User: How can an antibody grip a mostly helical surface that mixes greasy side chains with charged ones? The target is the DNA repair protein RadC from Lentisphaera, possibly just one domain.

Target: MIEFETLNVEQGVRYTNDNLDLYKTILVSFYEDYKDAFIKLTQLSNNDLESCHILAHSLKGTTAIIGSEQLPPLFYAIETAAKENSTELATCIEAVKEPFSAMINELKAKGFSE

Starting Fv: VH: EVQLLESGGRLVQPGGSLTLSCAASGFTFDTFGMSWLRQAPGKGLEWVSGINGVLGETYYAASVKGRFTISRDNSKNTLYLQMNSLTADDTAVYYCAKVTDNILNPWRFAYWGQGTLVTVSS VL: DIQMTQSPSTLSASVGDRVNITCRASQSVEKSLAWYQQKPGKAPKFLMYKASKLHTGVPSRFSGSGSGTEFTLTISSLQPDDFATYYCQHDYLYTVTFGQGTKVEIK

The predicted pose of the binder on its target:
């Protein structure tokens, strides 16, 4: 049984049709693919708003699928701010920094970085 | 084993509309993402639209955004593509595809149907 | 948009040959690159992802390399089943573009 402070594992496993092995594989894939996503969002917010919008939209969905409850609303705010070219975009990105880092660090600490 | 069967391709007039269907079997349909791709005669591959399996989020290529709508019916294991405002540039074989077991990445098209031909011509 | 350019457009080879197909991206896609094989009248087959990771059931004579803007698909010893058109595809930053294809023909 795996447990996380940053993820609702029961919900994440339910999305895999109760396949715990698939869920663990998805966590490894998430870490590998998204560990640097905060840096990418920050860079895109300064020079490619459409890509920033697309990445935020994808992060909203993928963090929800792995069982984050805190991150999807934060990525939704970034998605909306990027789509509307809002002056709040930098603030929305800063708000996701600590909770995203906490989840990434927990994935690494629990052995999902490899 | 994964099986995908597209249908609904036919000859249509420019400006017309058409709905494609893809009957799916051999996997838990609502868990996995799916996409439509196309290939114009004698040309390369082009991604058209995708849908995330779990959350149902939809994605569109710029060339079709606003004109095409992807949807699915999980009770029938069927993926759909509603195509409106068709032009000659939309003439292609349309493929339905299932993504890999990495359900987080909707862009890796592991299994493909045989395709259905859409021809847009006066 | 990130453009993917393959070379050569057509390649003639014999059974047993080592074949290299290149794919160049107009800007870095890191390792977000897949390869597909397509035979005439058939749907594409997924070969590999992340530049070098083989999909299940793909023969080990297929390998991939590269990162950033330059990628290579290698067939170490060409078999009769390998005469086909090969496409690269990136999925960098949730966008998708295919290369124009490389046709591998029997010499």

Advisor: It must cover nonpolar surface without burying charges unpaired. All structures and outcomes here are computed, and none is measured. HC and LC mark heavy- and light-chain residues, numbered sequentially along each chain; unmarked residues are the target's.

User: Round one puts valine in place of HC Asn52, leucine in place of HC Val54, alanine in place of HC Leu55 and tryptophan in place of HC Ile103. What do the originals touch?

Advisor: All reach Ile65, the asparagine barely; the other three also meet Tyr15, Gly61 and Ile26, respectively. Predicted binding is greatly reduced, and no reliable pose emerges. Reshaping so much around Ile65 may spoil the fit.

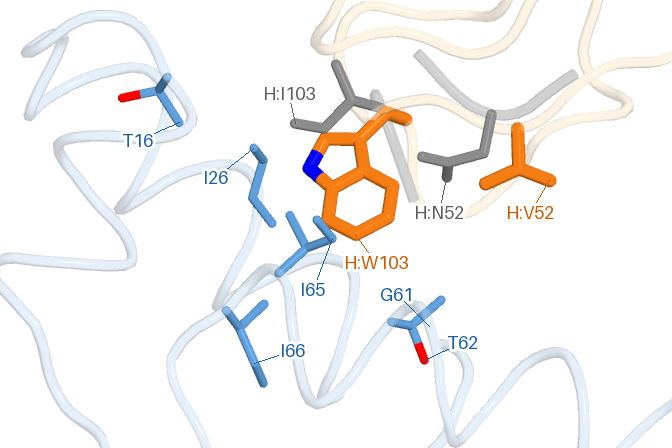
Tryptophan in place of HC Ile103 and valine in place of HC Asn52 near Ile26 and Ile65, with old side chains gray, new ones orange and target residues blue. Only one of the repeated predictions is pictured each time, with dashes for its possible hydrogen bonds; the text goes by what most predictions agree on, which may be fewer bonds.

User: What about glutamine in place of HC Asn105 and tyrosine in place of LC Ser32?

Advisor: Neither original makes steady contact. The pair scores below the start. Both newcomers hydrogen-bond to Asp33, while LC Lys50 stops packing against Glu32. Extra hydrogen bonds apparently guarantee nothing.

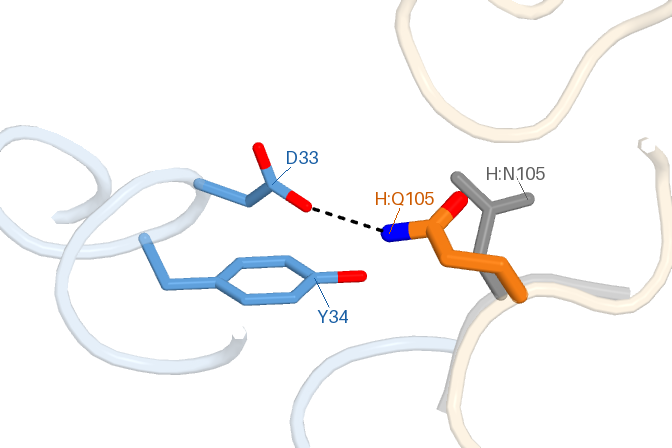
Glutamine in place of HC Asn105, with Asp33 and Tyr34.

User: Histidine in place of LC Lys53, and serine in place of LC Tyr92?

Advisor: The lysine forms a salt bridge with Glu32; the tyrosine grazes Lys40. The modelled interaction gets weaker. Neither replacement holds a contact, and new polar links elsewhere seem not to repay the lost charge pair and packing.

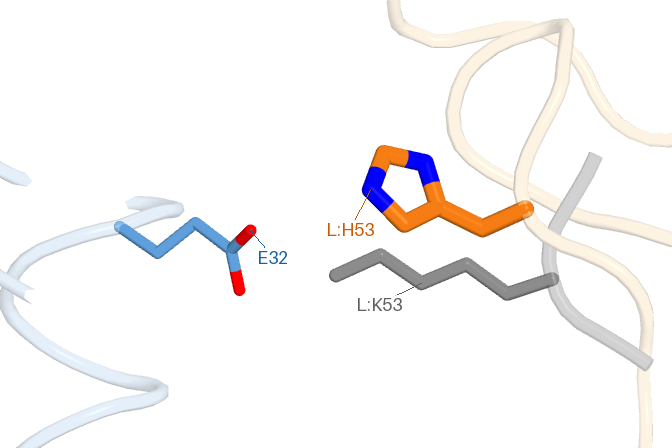
Histidine in place of LC Lys53, with Glu32.

User: Glutamate in place of HC Tyr59, aspartate in place of HC Leu104, phenylalanine in place of LC Leu93 and asparagine in place of LC Tyr94?

Advisor: HC Leu104 nestles among Ile26, Phe30, Thr62, Ile65 and Ile66. HC Tyr59 meets His57, LC Leu93 meets Leu44, and LC Tyr94 meets Tyr34 and Ser58. This design underperforms badly in silico, without a dependable pose. Burying charge in the leucine's greasy pocket is one plausible cost.

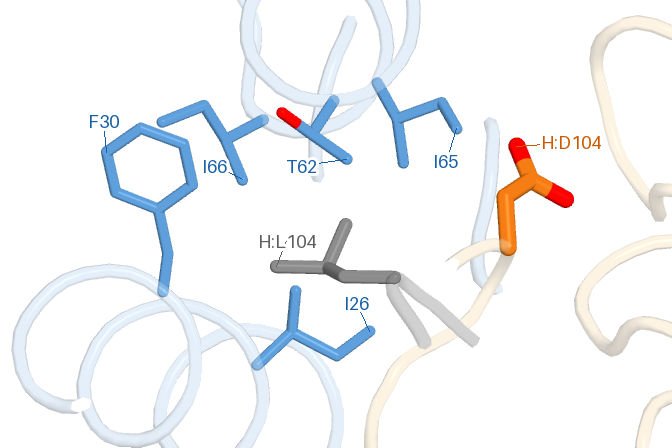
Aspartate in place of HC Leu104, with Ile26, Phe30 and Ile66.

User: Threonine in place of HC Ile103, again with asparagine in place of LC Tyr94?

Advisor: The isoleucine covers Ile26 and Ile65, the tyrosine Tyr34 and Ser58. The result scores far below the start. Asparagine hydrogen-bonds to Ser58, but threonine only brushes Ser29 and Asp33, and HC Leu104 loses Phe30 and Ile66. The isoleucine may help seat its neighbor.

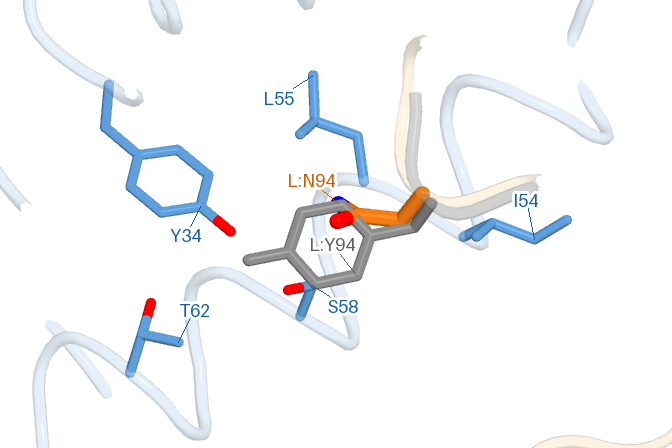
Asparagine in place of LC Tyr94, with Tyr34 and Ser58.

User: Histidine in place of HC Leu104, and methionine in place of LC Tyr94?

Advisor: These replace the pocket leucine and the ring against Tyr34 and Ser58. Predicted binding falls sharply. Methionine lies against Ile54 and Ser58. Histidine keeps Thr62 but turns to Ser29, Asp33 and Tyr34, probably too polar for the pocket.

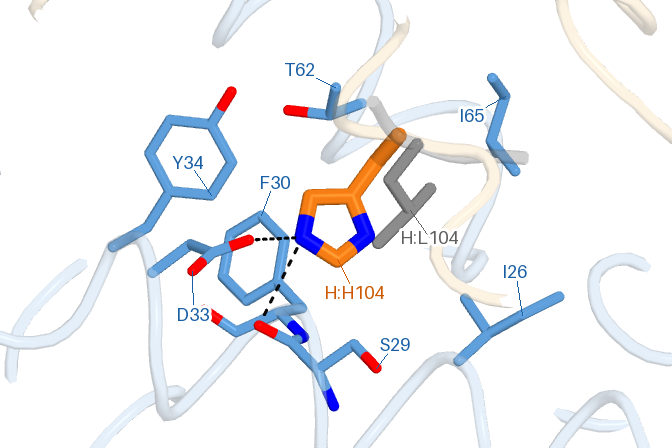
Histidine in place of HC Leu104, with Phe30, Asp33 and Tyr34.

User: Asparagine in place of HC Leu104, and leucine in place of LC Thr95?

Advisor: The former fills the pocket; the threonine has no steady partner. The modelled interaction gets much weaker, with no trustworthy pose. Asparagine is roughly leucine-sized, suggesting that size alone is insufficient.

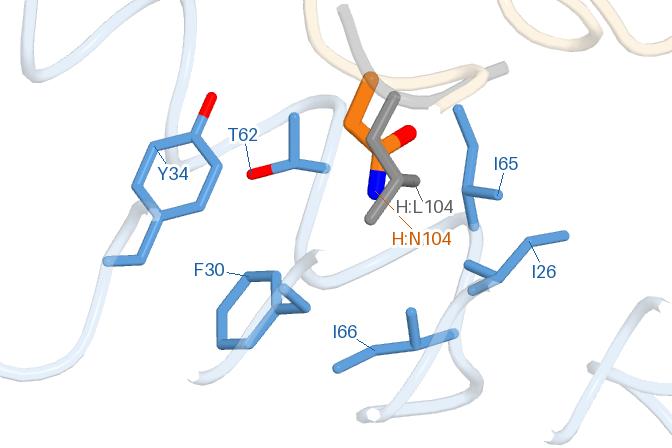
Asparagine in place of HC Leu104, with Ile26, Phe30 and Ile66.

User: Tyrosine in place of LC Ser32, now with serine in place of LC Thr95?

Advisor: Both originals lack steady contacts. This pair outperforms the start in silico and becomes the current lead. Tyrosine packs against Asp33 and hydrogen-bonds to its side chain and backbone. Serine makes no lasting contact, but LC Leu93 shifts from Leu44 to Leu55. Since the tyrosine fared differently earlier, context seems to matter.

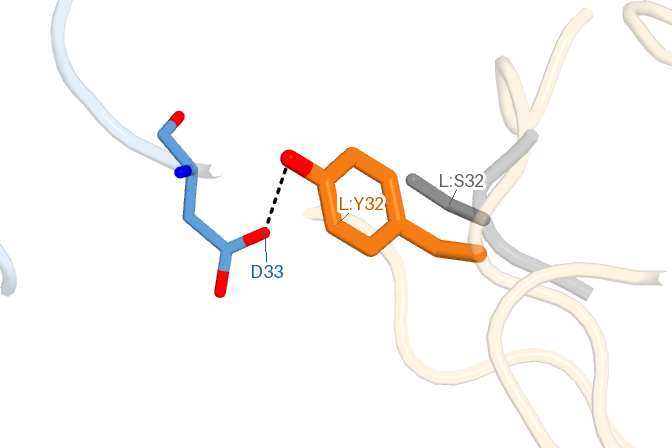
Tyrosine in place of LC Ser32, with Asp33.

User: Serine in place of HC Asp30, and isoleucine in place of HC Thr31?

Advisor: The aspartate has no steady partner; the threonine rests on Thr16. Predicted binding is essentially unchanged, so neither is kept. Isoleucine simply inherits the Thr16 contact, and serine adds none.

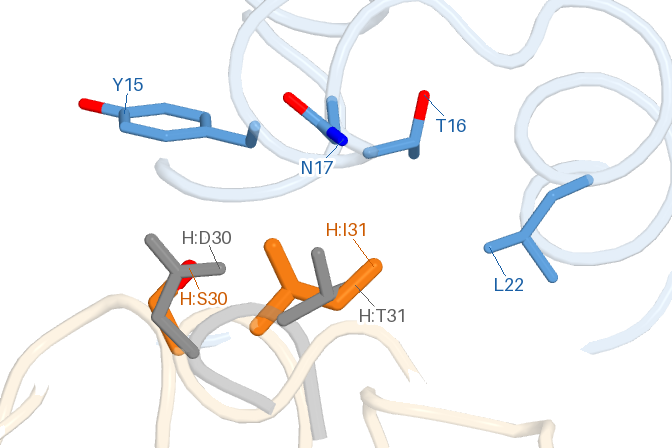
Isoleucine in place of HC Thr31 and serine in place of HC Asp30, with Thr16 and Asn17.

User: Isoleucine in place of HC Thr31, histidine in place of HC Asn52, glutamine in place of HC Asn105 and leucine in place of LC Tyr94?

Advisor: In order, the originals touch Thr16, Ile65 faintly, nothing steadily, and Ile54, His57 and Ser58. The design scores above the current lead, and all four carry forward. Isoleucine and histidine keep those contacts, glutamine skims Asp33 and Tyr34, and leucine retains Ile54. HC Asp30 gains a hydrogen bond to Asn17, while LC Tyr32 loses one to Asp33's side chain. No single change clearly explains the gain.

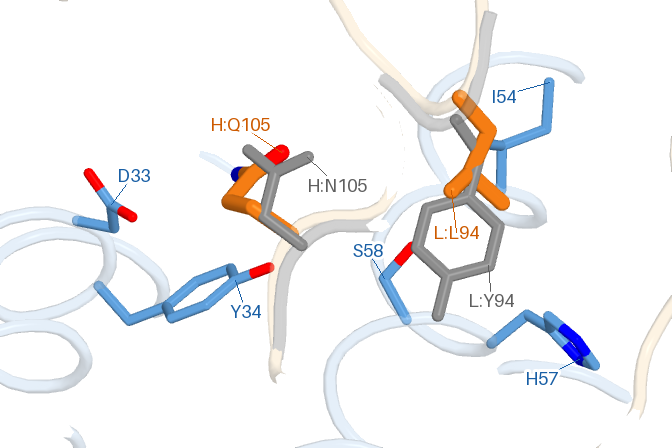
Leucine in place of LC Tyr94 and glutamine in place of HC Asn105, with Asp33, Tyr34 and Ile54.

User: Glutamate in place of HC Asp101, arginine in place of both LC Tyr32 and LC Lys53, and valine in place of LC Leu94?

Advisor: The aspartate grazes Leu22 and Ile26, the tyrosine binds Asp33's backbone, the lysine pairs with Glu32, and the leucine meets Ile54. Predicted binding is greatly reduced. Yet the arginines form salt bridges to Asp33 and Glu32, valine reaches Ile54 and Leu55, and glutamate still grazes Leu22. These contacts leave the drop unexplained.

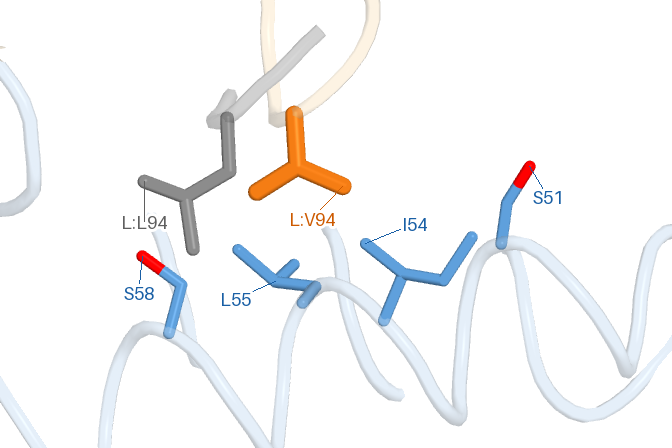
Valine in place of LC Leu94, with Ile54 and Leu55, the old binder overlaid on the new pose.

User: Phenylalanine in place of HC Trp107, and aspartate in place of LC Glu30?

Advisor: The tryptophan has no steady target contact; the glutamate packs and pairs with Lys40. The modelled interaction gets stronger, and both join the current lead. Aspartate preserves the salt bridge, while phenylalanine stays off the target. A less floppy acid or a better-settled loop might contribute.

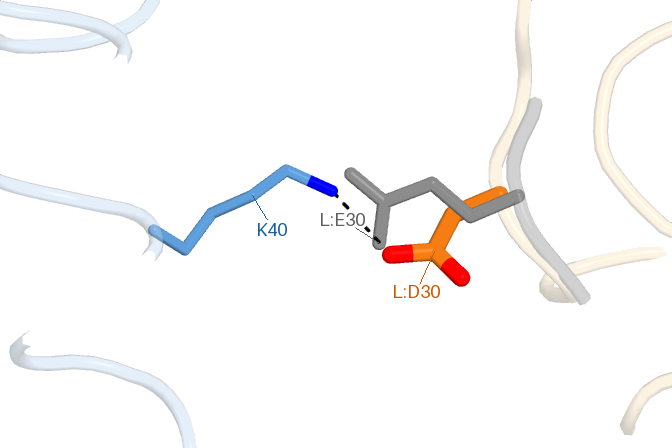
Aspartate in place of LC Glu30, with Lys40.

User: Tyrosine in place of both HC Thr28 and LC Lys50, leucine in place of HC Asp101 and tryptophan in place of HC Leu104?

Advisor: The threonine meets Asn17, the lysine binds Asp33 and Glu32's backbone, the aspartate grazes Leu22 and Ile26, and the leucine fills the pocket. This scores far below the current lead. The pose shifts: HC Tyr28 gains Thr16 and Leu22, and HC Leu101 finds Thr25, but LC Tyr50 holds nothing. Tryptophan sits against Tyr34 and Thr62, perhaps too bulky to enter.

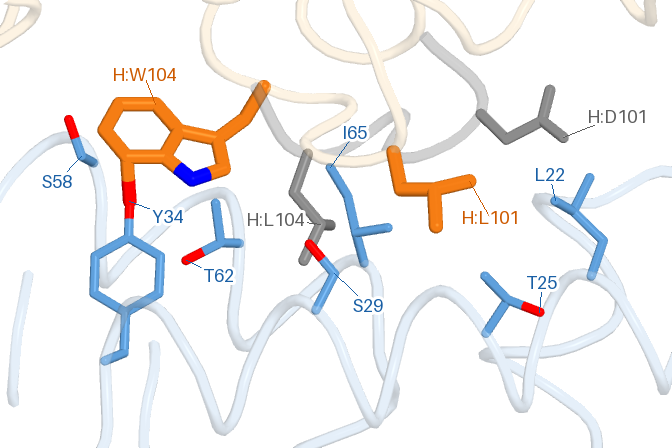
Tryptophan in place of HC Leu104 and leucine in place of HC Asp101, with Thr25, Tyr34 and Thr62.

User: Arginine in place of HC Asn102, methionine in place of HC Leu104, phenylalanine in place of LC Tyr92 and isoleucine in place of LC Leu93?

Advisor: Respectively, the originals engage Ser29 and Asp33, the pocket, Lys40, and Ser51 and Leu55. The variant underperforms heavily in silico. Arginine scarcely reaches Asp33, phenylalanine loses Lys40, and isoleucine trades Leu55 for Leu44. Methionine keeps only Thr62, hinting that the pocket needs shape as well as greasiness.

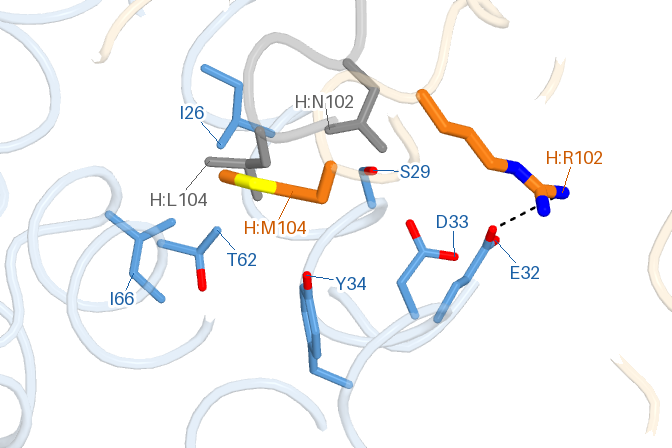
Methionine in place of HC Leu104 and arginine in place of HC Asn102, with Asp33 and Thr62.

User: Leucine in place of HC Thr28, tyrosine in place of HC Val54, glutamine in place of LC Asp30 and tryptophan in place of LC Tyr92?

Advisor: The threonine meets Asn17, the valine Tyr15 and Ile65, and both LC residues Lys40. Predicted binding drops steeply. Leucine and tryptophan make only glancing contacts, tyrosine loses Ile65, and glutamine reduces the salt bridge to a hydrogen bond. HC Leu104 also loses Ile66, so the larger side chains may disturb the seating.

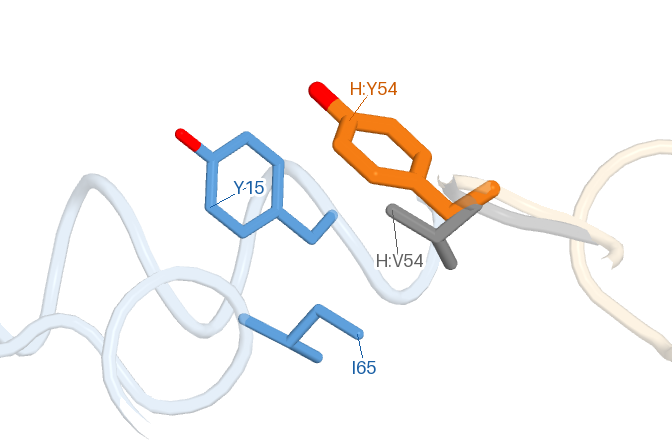
Tyrosine in place of HC Val54, with Tyr15 and Ile65.

User: Tryptophan in place of HC Ile31, serine in place of HC Asn102, tyrosine in place of HC Ile103 and asparagine in place of LC Lys53?

Advisor: The originals contact Thr16, Ser29 and Asp33, Ile26, and Glu32, respectively. The modelled interaction gets far weaker, and no convincing pose remains. Crowding by the rings and lost polar partners are both plausible causes.

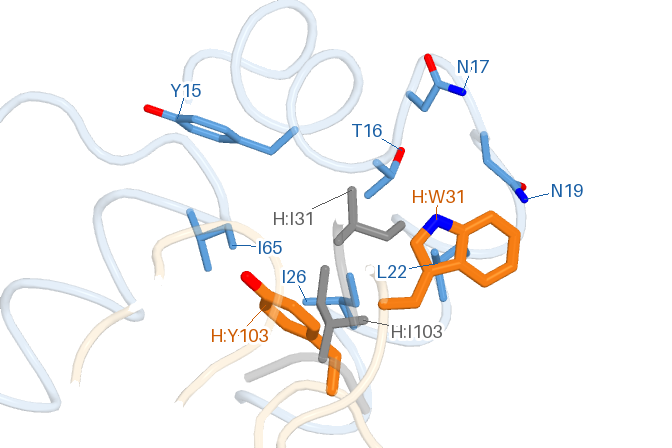
Tryptophan in place of HC Ile31 and tyrosine in place of HC Ile103, with Thr16 and Ile26.

User: Serine in place of both HC Asp30 and LC Tyr32, glutamate in place of LC Asp30 and asparagine in place of LC Leu94?

Advisor: The originals, in order, bind Asn17, Asp33's backbone, Lys40 and Ile54. The design scores about level with the current lead, which stays. The serines lose their contacts, glutamate maintains the salt bridge, and asparagine keeps Ile54 while hydrogen-bonding to Ser58. That tolerance suggests this asparagine alone does not explain the earlier drops.

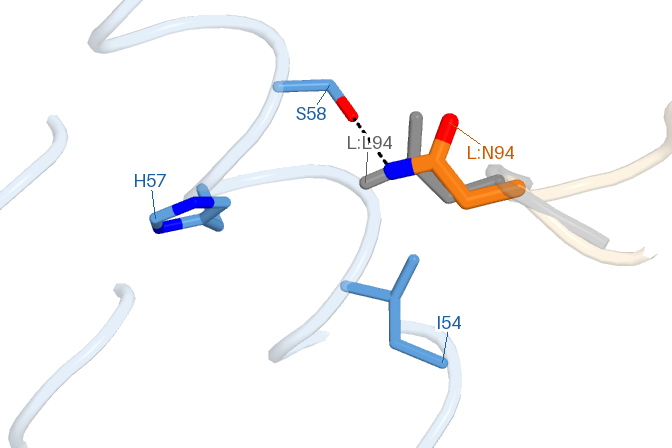
Asparagine in place of LC Leu94, with Ile54 and Ser58.

User: Which design comes out best?

Advisor: The round-twelve design, which scores far above the start with a confidently predicted interface. It carries HC Ile31, HC His52, HC Gln105, HC Phe107, LC Asp30, LC Tyr32, LC Leu94 and LC Ser95.

Final Fv: VH: EVQLLESGGRLVQPGGSLTLSCAASGFTFDIFGMSWLRQAPGKGLEWVSGIHGVLGETYYAASVKGRFTISRDNSKNTLYLQMNSLTADDTAVYYCAKVTDNILQPFRFAYWGQGTLVTVSS VL: DIQMTQSPSTLSASVGDRVNITCRASQSVDKYLAWYQQKPGKAPKFLMYKASKLHTGVPSRFSGSGSGTEFTLTISSLQPDDFATYYCQHDYLLSVTFGQGTKVEIK

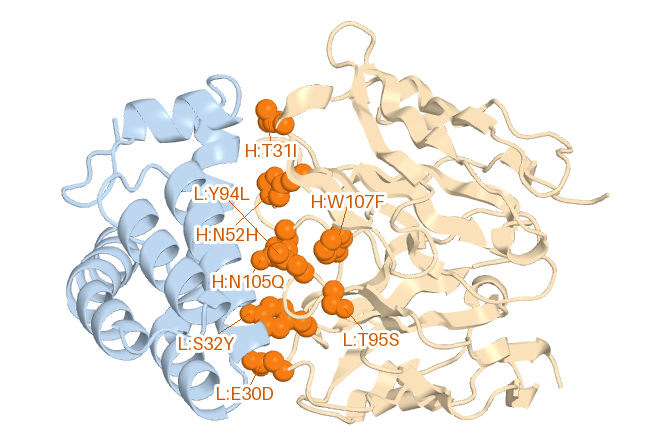
The final complex, target pale blue and binder pale orange, with changed side chains as orange spheres.

User: What does this target want from a binder?

Advisor: The predictions favor a compact nonpolar core: HC Leu104 in the pocket, HC Ile103 against Ile26, and HC Val54 and HC Leu55 over Ile65. Around it, they favor LC Lys50 and LC Lys53 facing Asp33 and Glu32, neutral hydrogen-bond donors such as HC Asn102 and HC Gln105 near Asp33, and an acid at LC position 30 for Lys40. HC positions 30 and 31 and LC position 94 look more tolerant.

They disfavor polar residues or large rings in the core, and removing the surrounding charge pairs. Every design replacing HC Leu104 scores far lower, although changes always come in groups, so individual roles remain inferences.